A tryptophan, following two arginines along a helix, marks the binding site on our target, a zinc finger CHC2-type domain-containing protein.

Target sequence: MIASNRLRHARFRRTTIDFAAVNRVALPHLEPLCRRWLPGGRRIGAEWVCGNLRGEAGQSCKVNLRTGRWADFAAGQGGGDPVSLAAAVAGIGQAEAARNLARMLDIKVGGGW

Starting nanobody: QWQLVESGGGLVQAGGSLRLSCTASGFTISDYDMGWYRQTAGNEREWVAFIYDDGSTNYADSVKGRFTISRDNAKNTVYLQMNSLKPEDTAVYYCATLGDKYRGNWFSKFYWGQGTPVTVSS

Predicted complex (target, then binder):
């Protein structure tokens, strides 16, 4: 079968992660994700608003629920998408965050997933 | 084991109504955020409505004012009342858990039902 030859040549390499696909699929789930990750926050309009990435109450950390752009103004951190938010919240790399999001959301994404 | 079973789908004329049900077994729905999603062939699932463990709700813009999510904790069941149905509401509808926010696992898996098809004819 063709798969056996490809597995031999690919055994030393990780499959390339399609970050754009993971971000696109995660984006509509972002409000329930923010409820989990940032539990002291609340939705205000199109944003999840809290104090910091530890999820404490406050006004200085914001996640745009439509775009996935986020900033923790007190800490001087920010990112552009759900994968970067997951990585920052969990304290892990973006490749690991993307793998975890895909598993969590049961996503069959195209490309290297 | 946890299961979610959707029912109540079918064929309905535009302007009509359907009520979808999602009965859970193996866990208590009131401890979880719950949601309805829908999917058309060749597309990714899209969010429809959420009901959170505190009872608050949120709706996709395309369904606001027409759809209502609710739950009956005694029956361990989540409902989606769909009114003023349009042909673009045609999809397979899925019930899902949105994870247990109190248990602290950043990446706990969402659980999905098998889906119930809804067809809205013009």

Numbering runs sequentially along each chain, without an antibody scheme. That tryptophan, the target's W37, joins V89, A90, I92, L101 and M104 in a nonpolar patch facing the binder's CDR3 loop. Nearby, the target's E31, P32 and R35 meet CDR1 and CDR2. All structures and outcomes here are computed, and would need confirming by experiment. Each step is compared with the baseline, the best design so far.

## Step 1: Y52->F

What happens when Y52->F removes a hydroxyl from CDR2?

Result: The design ranks higher and becomes the baseline. Tyrosine hydrogen-bonds to the target's E31 and rests against R35, whereas phenylalanine lies against E31, P32 and R35. Broader ring contact seems to outweigh the hydrogen bond.

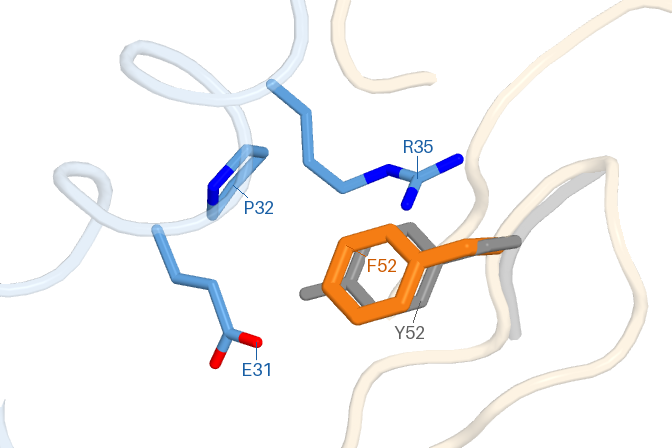
Y52->F, with the old side chain gray, the new one orange, and target residues E31, P32 and R35 blue. Only one of the repeated predictions is pictured each time, with dashes for its possible hydrogen bonds; the discussion ignores those that don't recur across predictions.

## Step 2: S108->P

How does CDR3 respond to a proline, S108->P?

Result: The edit is expected to help, and is kept. A backbone hydrogen bond to the target's R36 gives way to packing against it. Binder L98 also loses its bond to R36, and binder F110 leaves target L33. Proline may repay these losses by stiffening the loop.

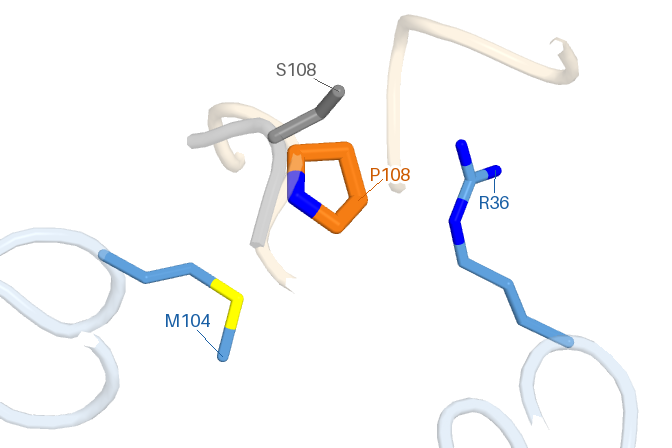
S108->P beside target residues R36 and M104.

## Step 3: Y102->F and F110->N

What if two CDR3 rings change together, through Y102->F and F110->N?

Result: The pair is predicted to be very damaging, and is dropped. In the baseline, Y102 bonds through its backbone to target R36, while F110 touches target H29, M104 and L105. The variant has no reliable placement. Polar asparagine may suit that surface badly, but neither edit is tested alone.

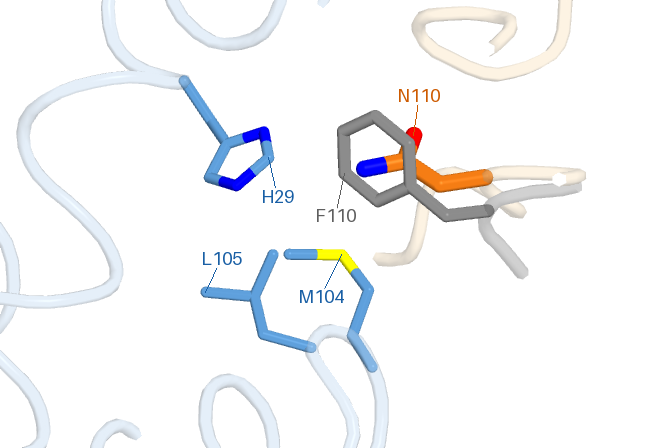
F110->N laid onto the earlier pose, with target H29, M104 and L105.

## Step 4: D33->F

What comes of trading charge for a ring in CDR1, with D33->F?

Result: This is a far poorer predicted binder, so the baseline stands. The salt bridge from D33 to target R35 disappears, as does the one from binder D53. The nanobody shifts, leaving F33 just grazing target R69. Those bridges probably help position this baseline.

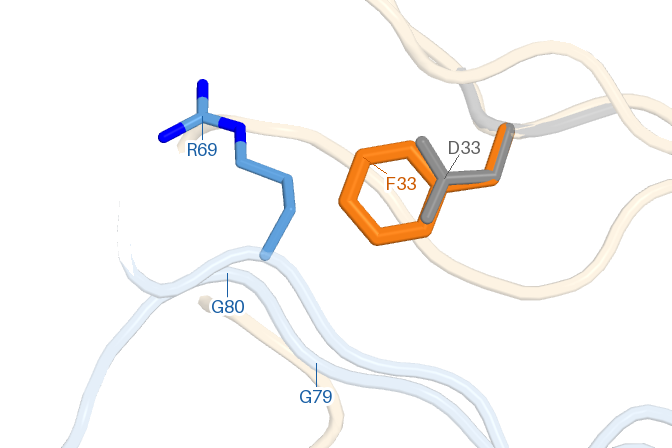
D33->F with the old binder laid onto the new pose, near target R69, G79 and G80.

## Step 5: F110->L

How does a smaller nonpolar side chain fare in CDR3, with F110->L?

Result: Leucine is superior by the score and is carried forward. Of phenylalanine's target partners, H29, M104 and L105, it keeps only M104, while binder N58 gains packing against target E31. These contacts do not clearly explain the gain.

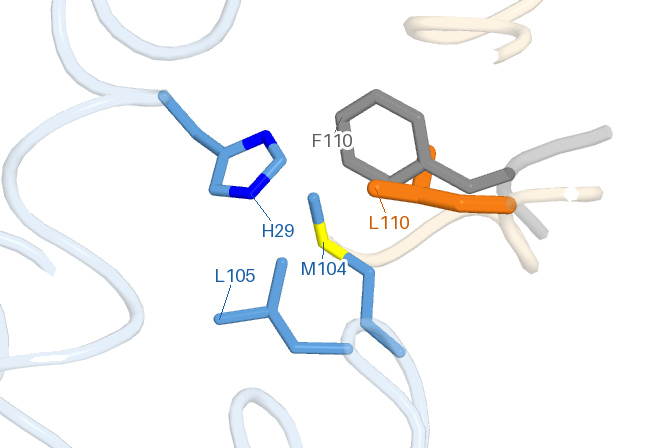
F110->L among target residues H29, M104 and L105.

## Step 6: F107->T

What does F107->T, a small polar replacement in CDR3, do?

Result: It ranks far lower and is discarded. F107 nestles among the target's W37, A86, A90, I92, N100, L101 and M104. With threonine, no dependable complex emerges, plausibly because this largely nonpolar pocket is left unfilled.

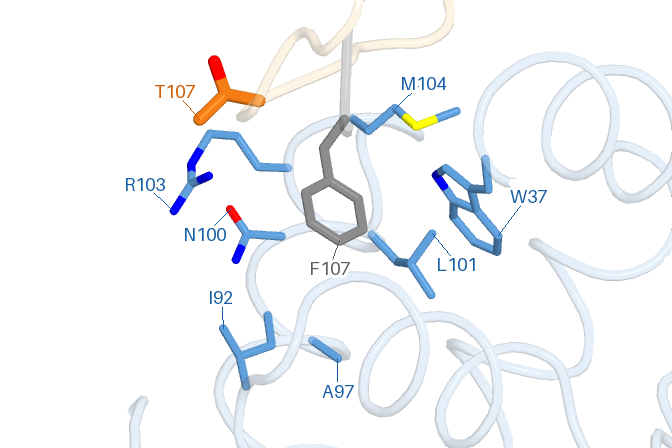
F107->T laid onto the earlier pose, with target residues including W37, I92, L101 and M104.

## Step 7: F107->L

And if the same position stays nonpolar, with F107->L?

Result: This too is expected to hurt greatly, and F107 stays. Its extensive pocket contacts again give way to an uncertain placement. Being hydrophobic is apparently insufficient, and the pocket seems to need the ring's size or flat shape.

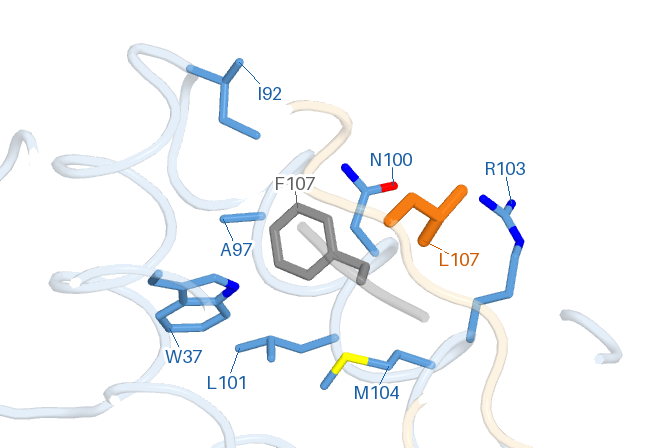
F107->L with target residues including W37, I92, L101 and M104.

## Step 8: P108->Y

What follows when P108->Y puts a large aromatic in place of the CDR3 proline?

Result: The variant is inferior by the score, so proline remains. Proline now touches target R36 and M104, but tyrosine reaches only R36. Binder L98 gains contacts with target L33 and R36, yet binder D100 loses its salt bridge and backbone bond to R36, and binder N58 its packing on target E31. The loop probably settles less favorably.

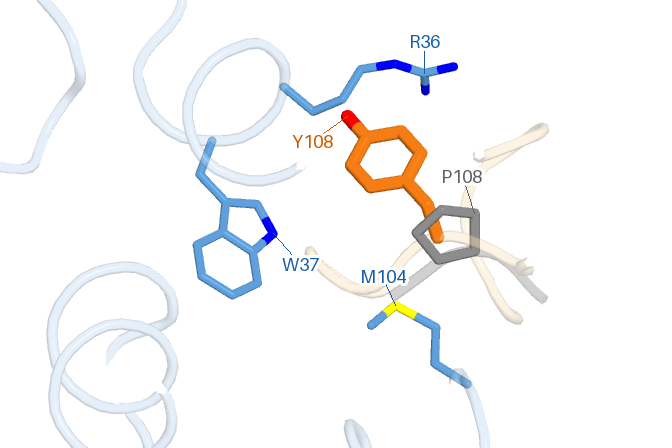
P108->Y near target residues R36, W37 and M104.

## Step 9: P108->D

With the target's R36 so close, what does a negative charge do, through P108->D?

Result: The edit is predicted to be strongly damaging and is not kept. Aspartate replaces proline's packing with a backbone hydrogen bond to R36, but forms no salt bridge. Binder D100 again loses both links to R36, among other contact changes. Loop shape may matter more here than an opposite charge.

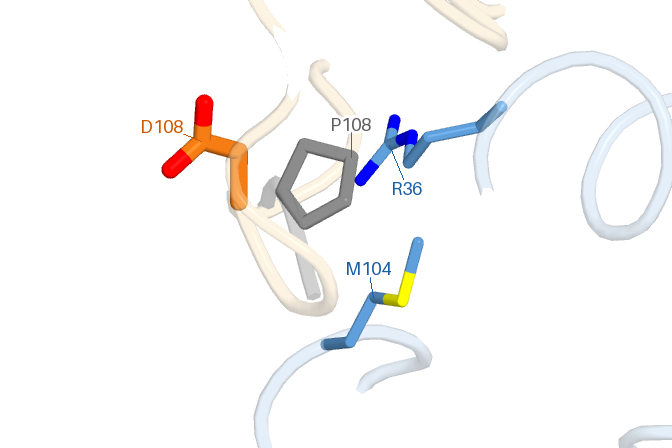
P108->D beside target residues R36 and M104.

## Step 10: L98->V

Does it matter if L98->V trims one carbon near the start of CDR3?

Result: The design ranks much lower, and leucine is retained. L98 leans on target P32, while the valine variant cannot be placed with confidence. Shorter and branched nearer the backbone, valine may fall short of P32 or distort the loop.

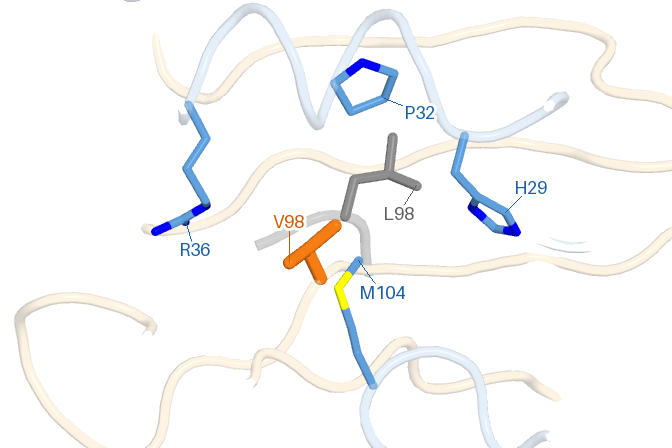
L98->V laid onto the earlier pose, with target H29, P32, R36 and M104.

## Step 11: S56->Q

What about a longer polar side chain in CDR2, S56->Q?

Result: It ranks about the same, leaving the baseline unchanged. Serine and glutamine both merely brush target R35, so this peripheral position seems to contribute little.

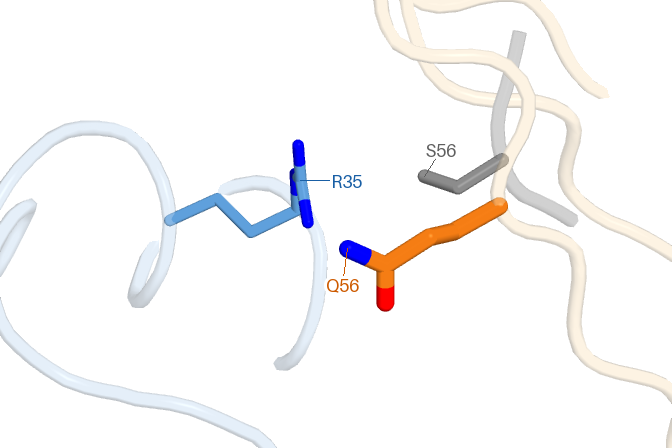
S56->Q next to target residue R35.

## Step 12: F52->D

How does an acid compare with the CDR2 ring, in F52->D?

Result: The variant is a much poorer predicted binder and is set aside. Phenylalanine covers target E31, P32 and R35, whereas aspartate yields no trustworthy arrangement. It could attract R35, but it likely sacrifices packing and may repel E31.

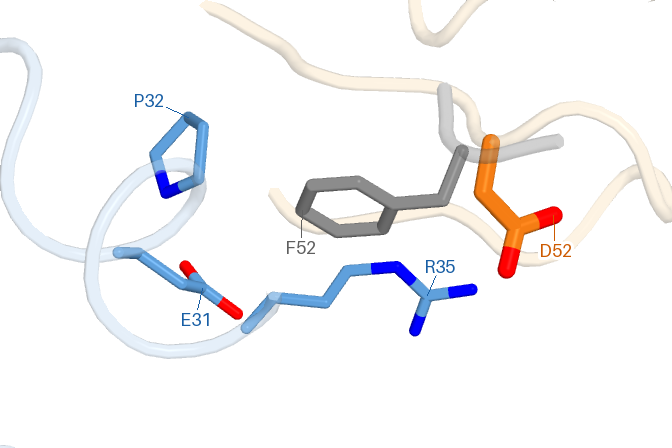
F52->D laid onto the earlier pose, with target E31, P32 and R35.

## Step 13: W106->P

What happens when W106->P removes the largest side chain in CDR3?

Result: The edit is predicted to be tolerated, ranking about level, and the baseline keeps tryptophan. Packing against target W37, V89 and A90 vanishes, but the backbone hydrogen bond to W37 survives. The backbone may be what counts here.

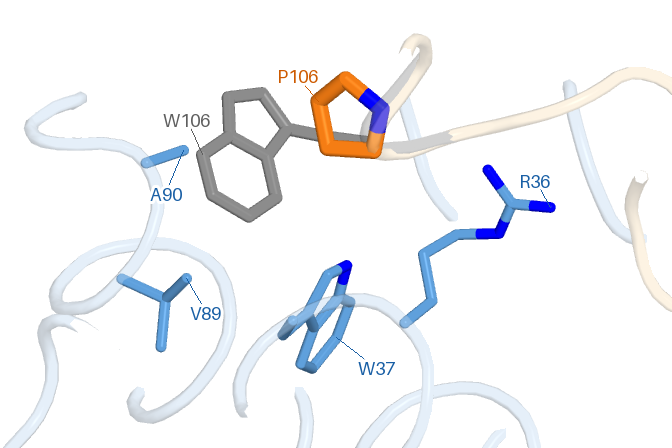
W106->P with target residues R36, W37, V89 and A90.

## Step 14: D33->F and D53->E

What if D33->F in CDR1 comes together with D53->E in CDR2?

Result: The pair is predicted to be advantageous, and both edits enter the baseline. Both aspartates give up salt bridges to target R35. F33 now sits against target P32, while E53 finds no lasting partner. Binder G99 gains a backbone bond to target R36, although binder D54 and D100 lose salt bridges and F107 leaves target W37.

Nonpolar contact may be replacing charge pairing. Still, D33->F alone ranks far lower on an earlier baseline, and D53->E is never tried alone, so neither earns separate credit.

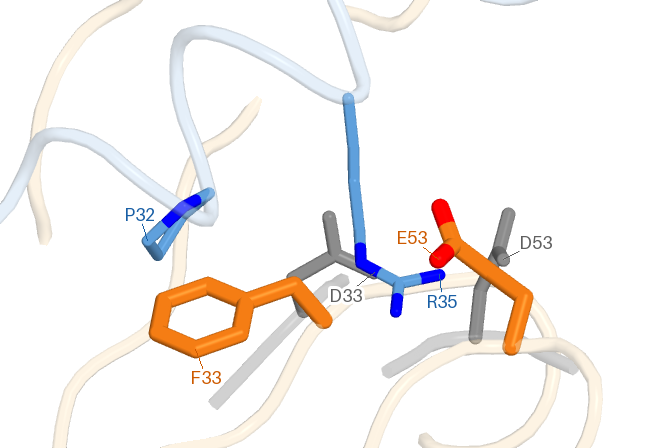
D33->F and D53->E near target residues P32 and R35.

## Step 15: G99->T

What does adding a side chain to CDR3 do, with G99->T?

Result: Threonine is far inferior by the score, so glycine stays. The backbone bond to target R36 is lost, and threonine holds no stable contact. Gains elsewhere, including binder D54's restored bridge to target R35, do not compensate. Glycine probably permits a backbone shape that threonine resists.

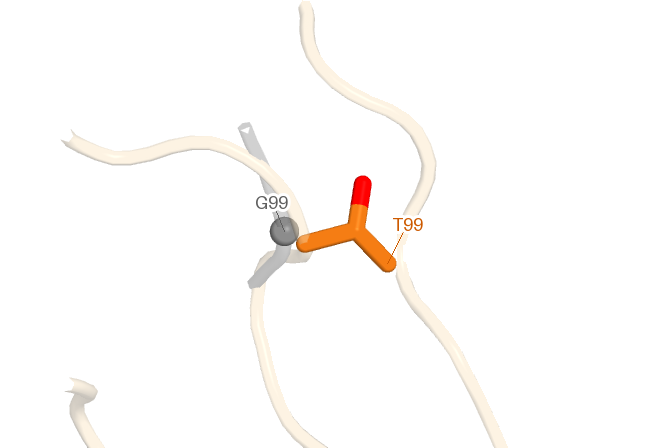
G99->T, with no target residue close enough to be drawn.

## Step 16: W106->Y

How does a different aromatic fare in CDR3, with W106->Y?

Result: It is expected neither to help nor to hurt appreciably, and the baseline holds. Tyrosine preserves the backbone bond to target W37 and the packing on W37, V89 and A90, while binder Y102 gains a backbone bond to target R36. As with proline, side-chain identity seems secondary.

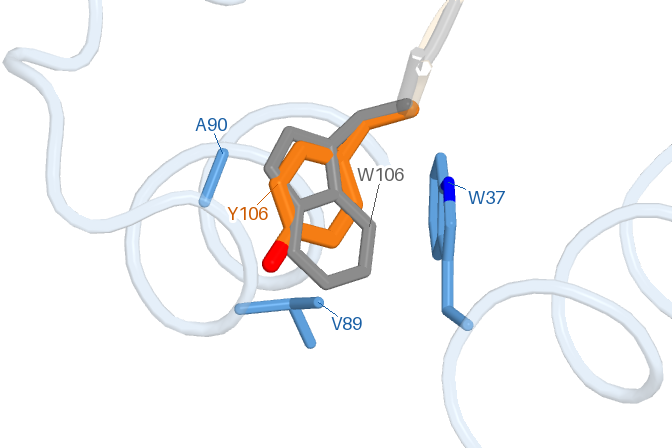
W106->Y against target residues W37, V89 and A90.

## What does this target want?

The best design carries D33->F, Y52->F, D53->E, S108->P and F110->L. It ranks far higher than the start, and its interface is predicted with confidence.

Final sequence: QWQLVESGGGLVQAGGSLRLSCTASGFTISDYFMGWYRQTAGNEREWVAFIFEDGSTNYADSVKGRFTISRDNAKNTVYLQMNSLKPEDTAVYYCATLGDKYRGNWFPKLYWGQGTPVTVSS

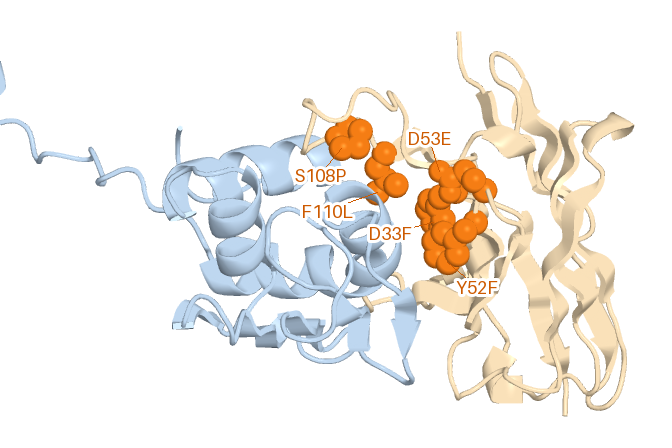
The final complex, with the target pale blue, the binder pale orange, and side chains that differ from the start as orange spheres.

The predictions favor a binder with phenylalanine at 107, filling the pocket around target I92, L101 and M104, and with F52 and L98 covering target P32. Along target R36, they favor glycine at 99 and proline at 108, probably for loop shape. Leucine is preferred to phenylalanine at 110, while positions 56 and 106 accept the replacements tried. A ring at 33 is favored only in the later design that includes E53. The framework adds contacts that no step tests: binder Y37 and W112 meet target H29, and binder E44 and D61 pair with target R24 and R66.

The predictions argue against shrinking binder residues 98 or 107, putting threonine at 99 or tyrosine at 108, and placing aspartate at 52 or 108. Although the site is rich in arginine, its modelled preference at these positions is for close nonpolar fit and a suitably shaped backbone.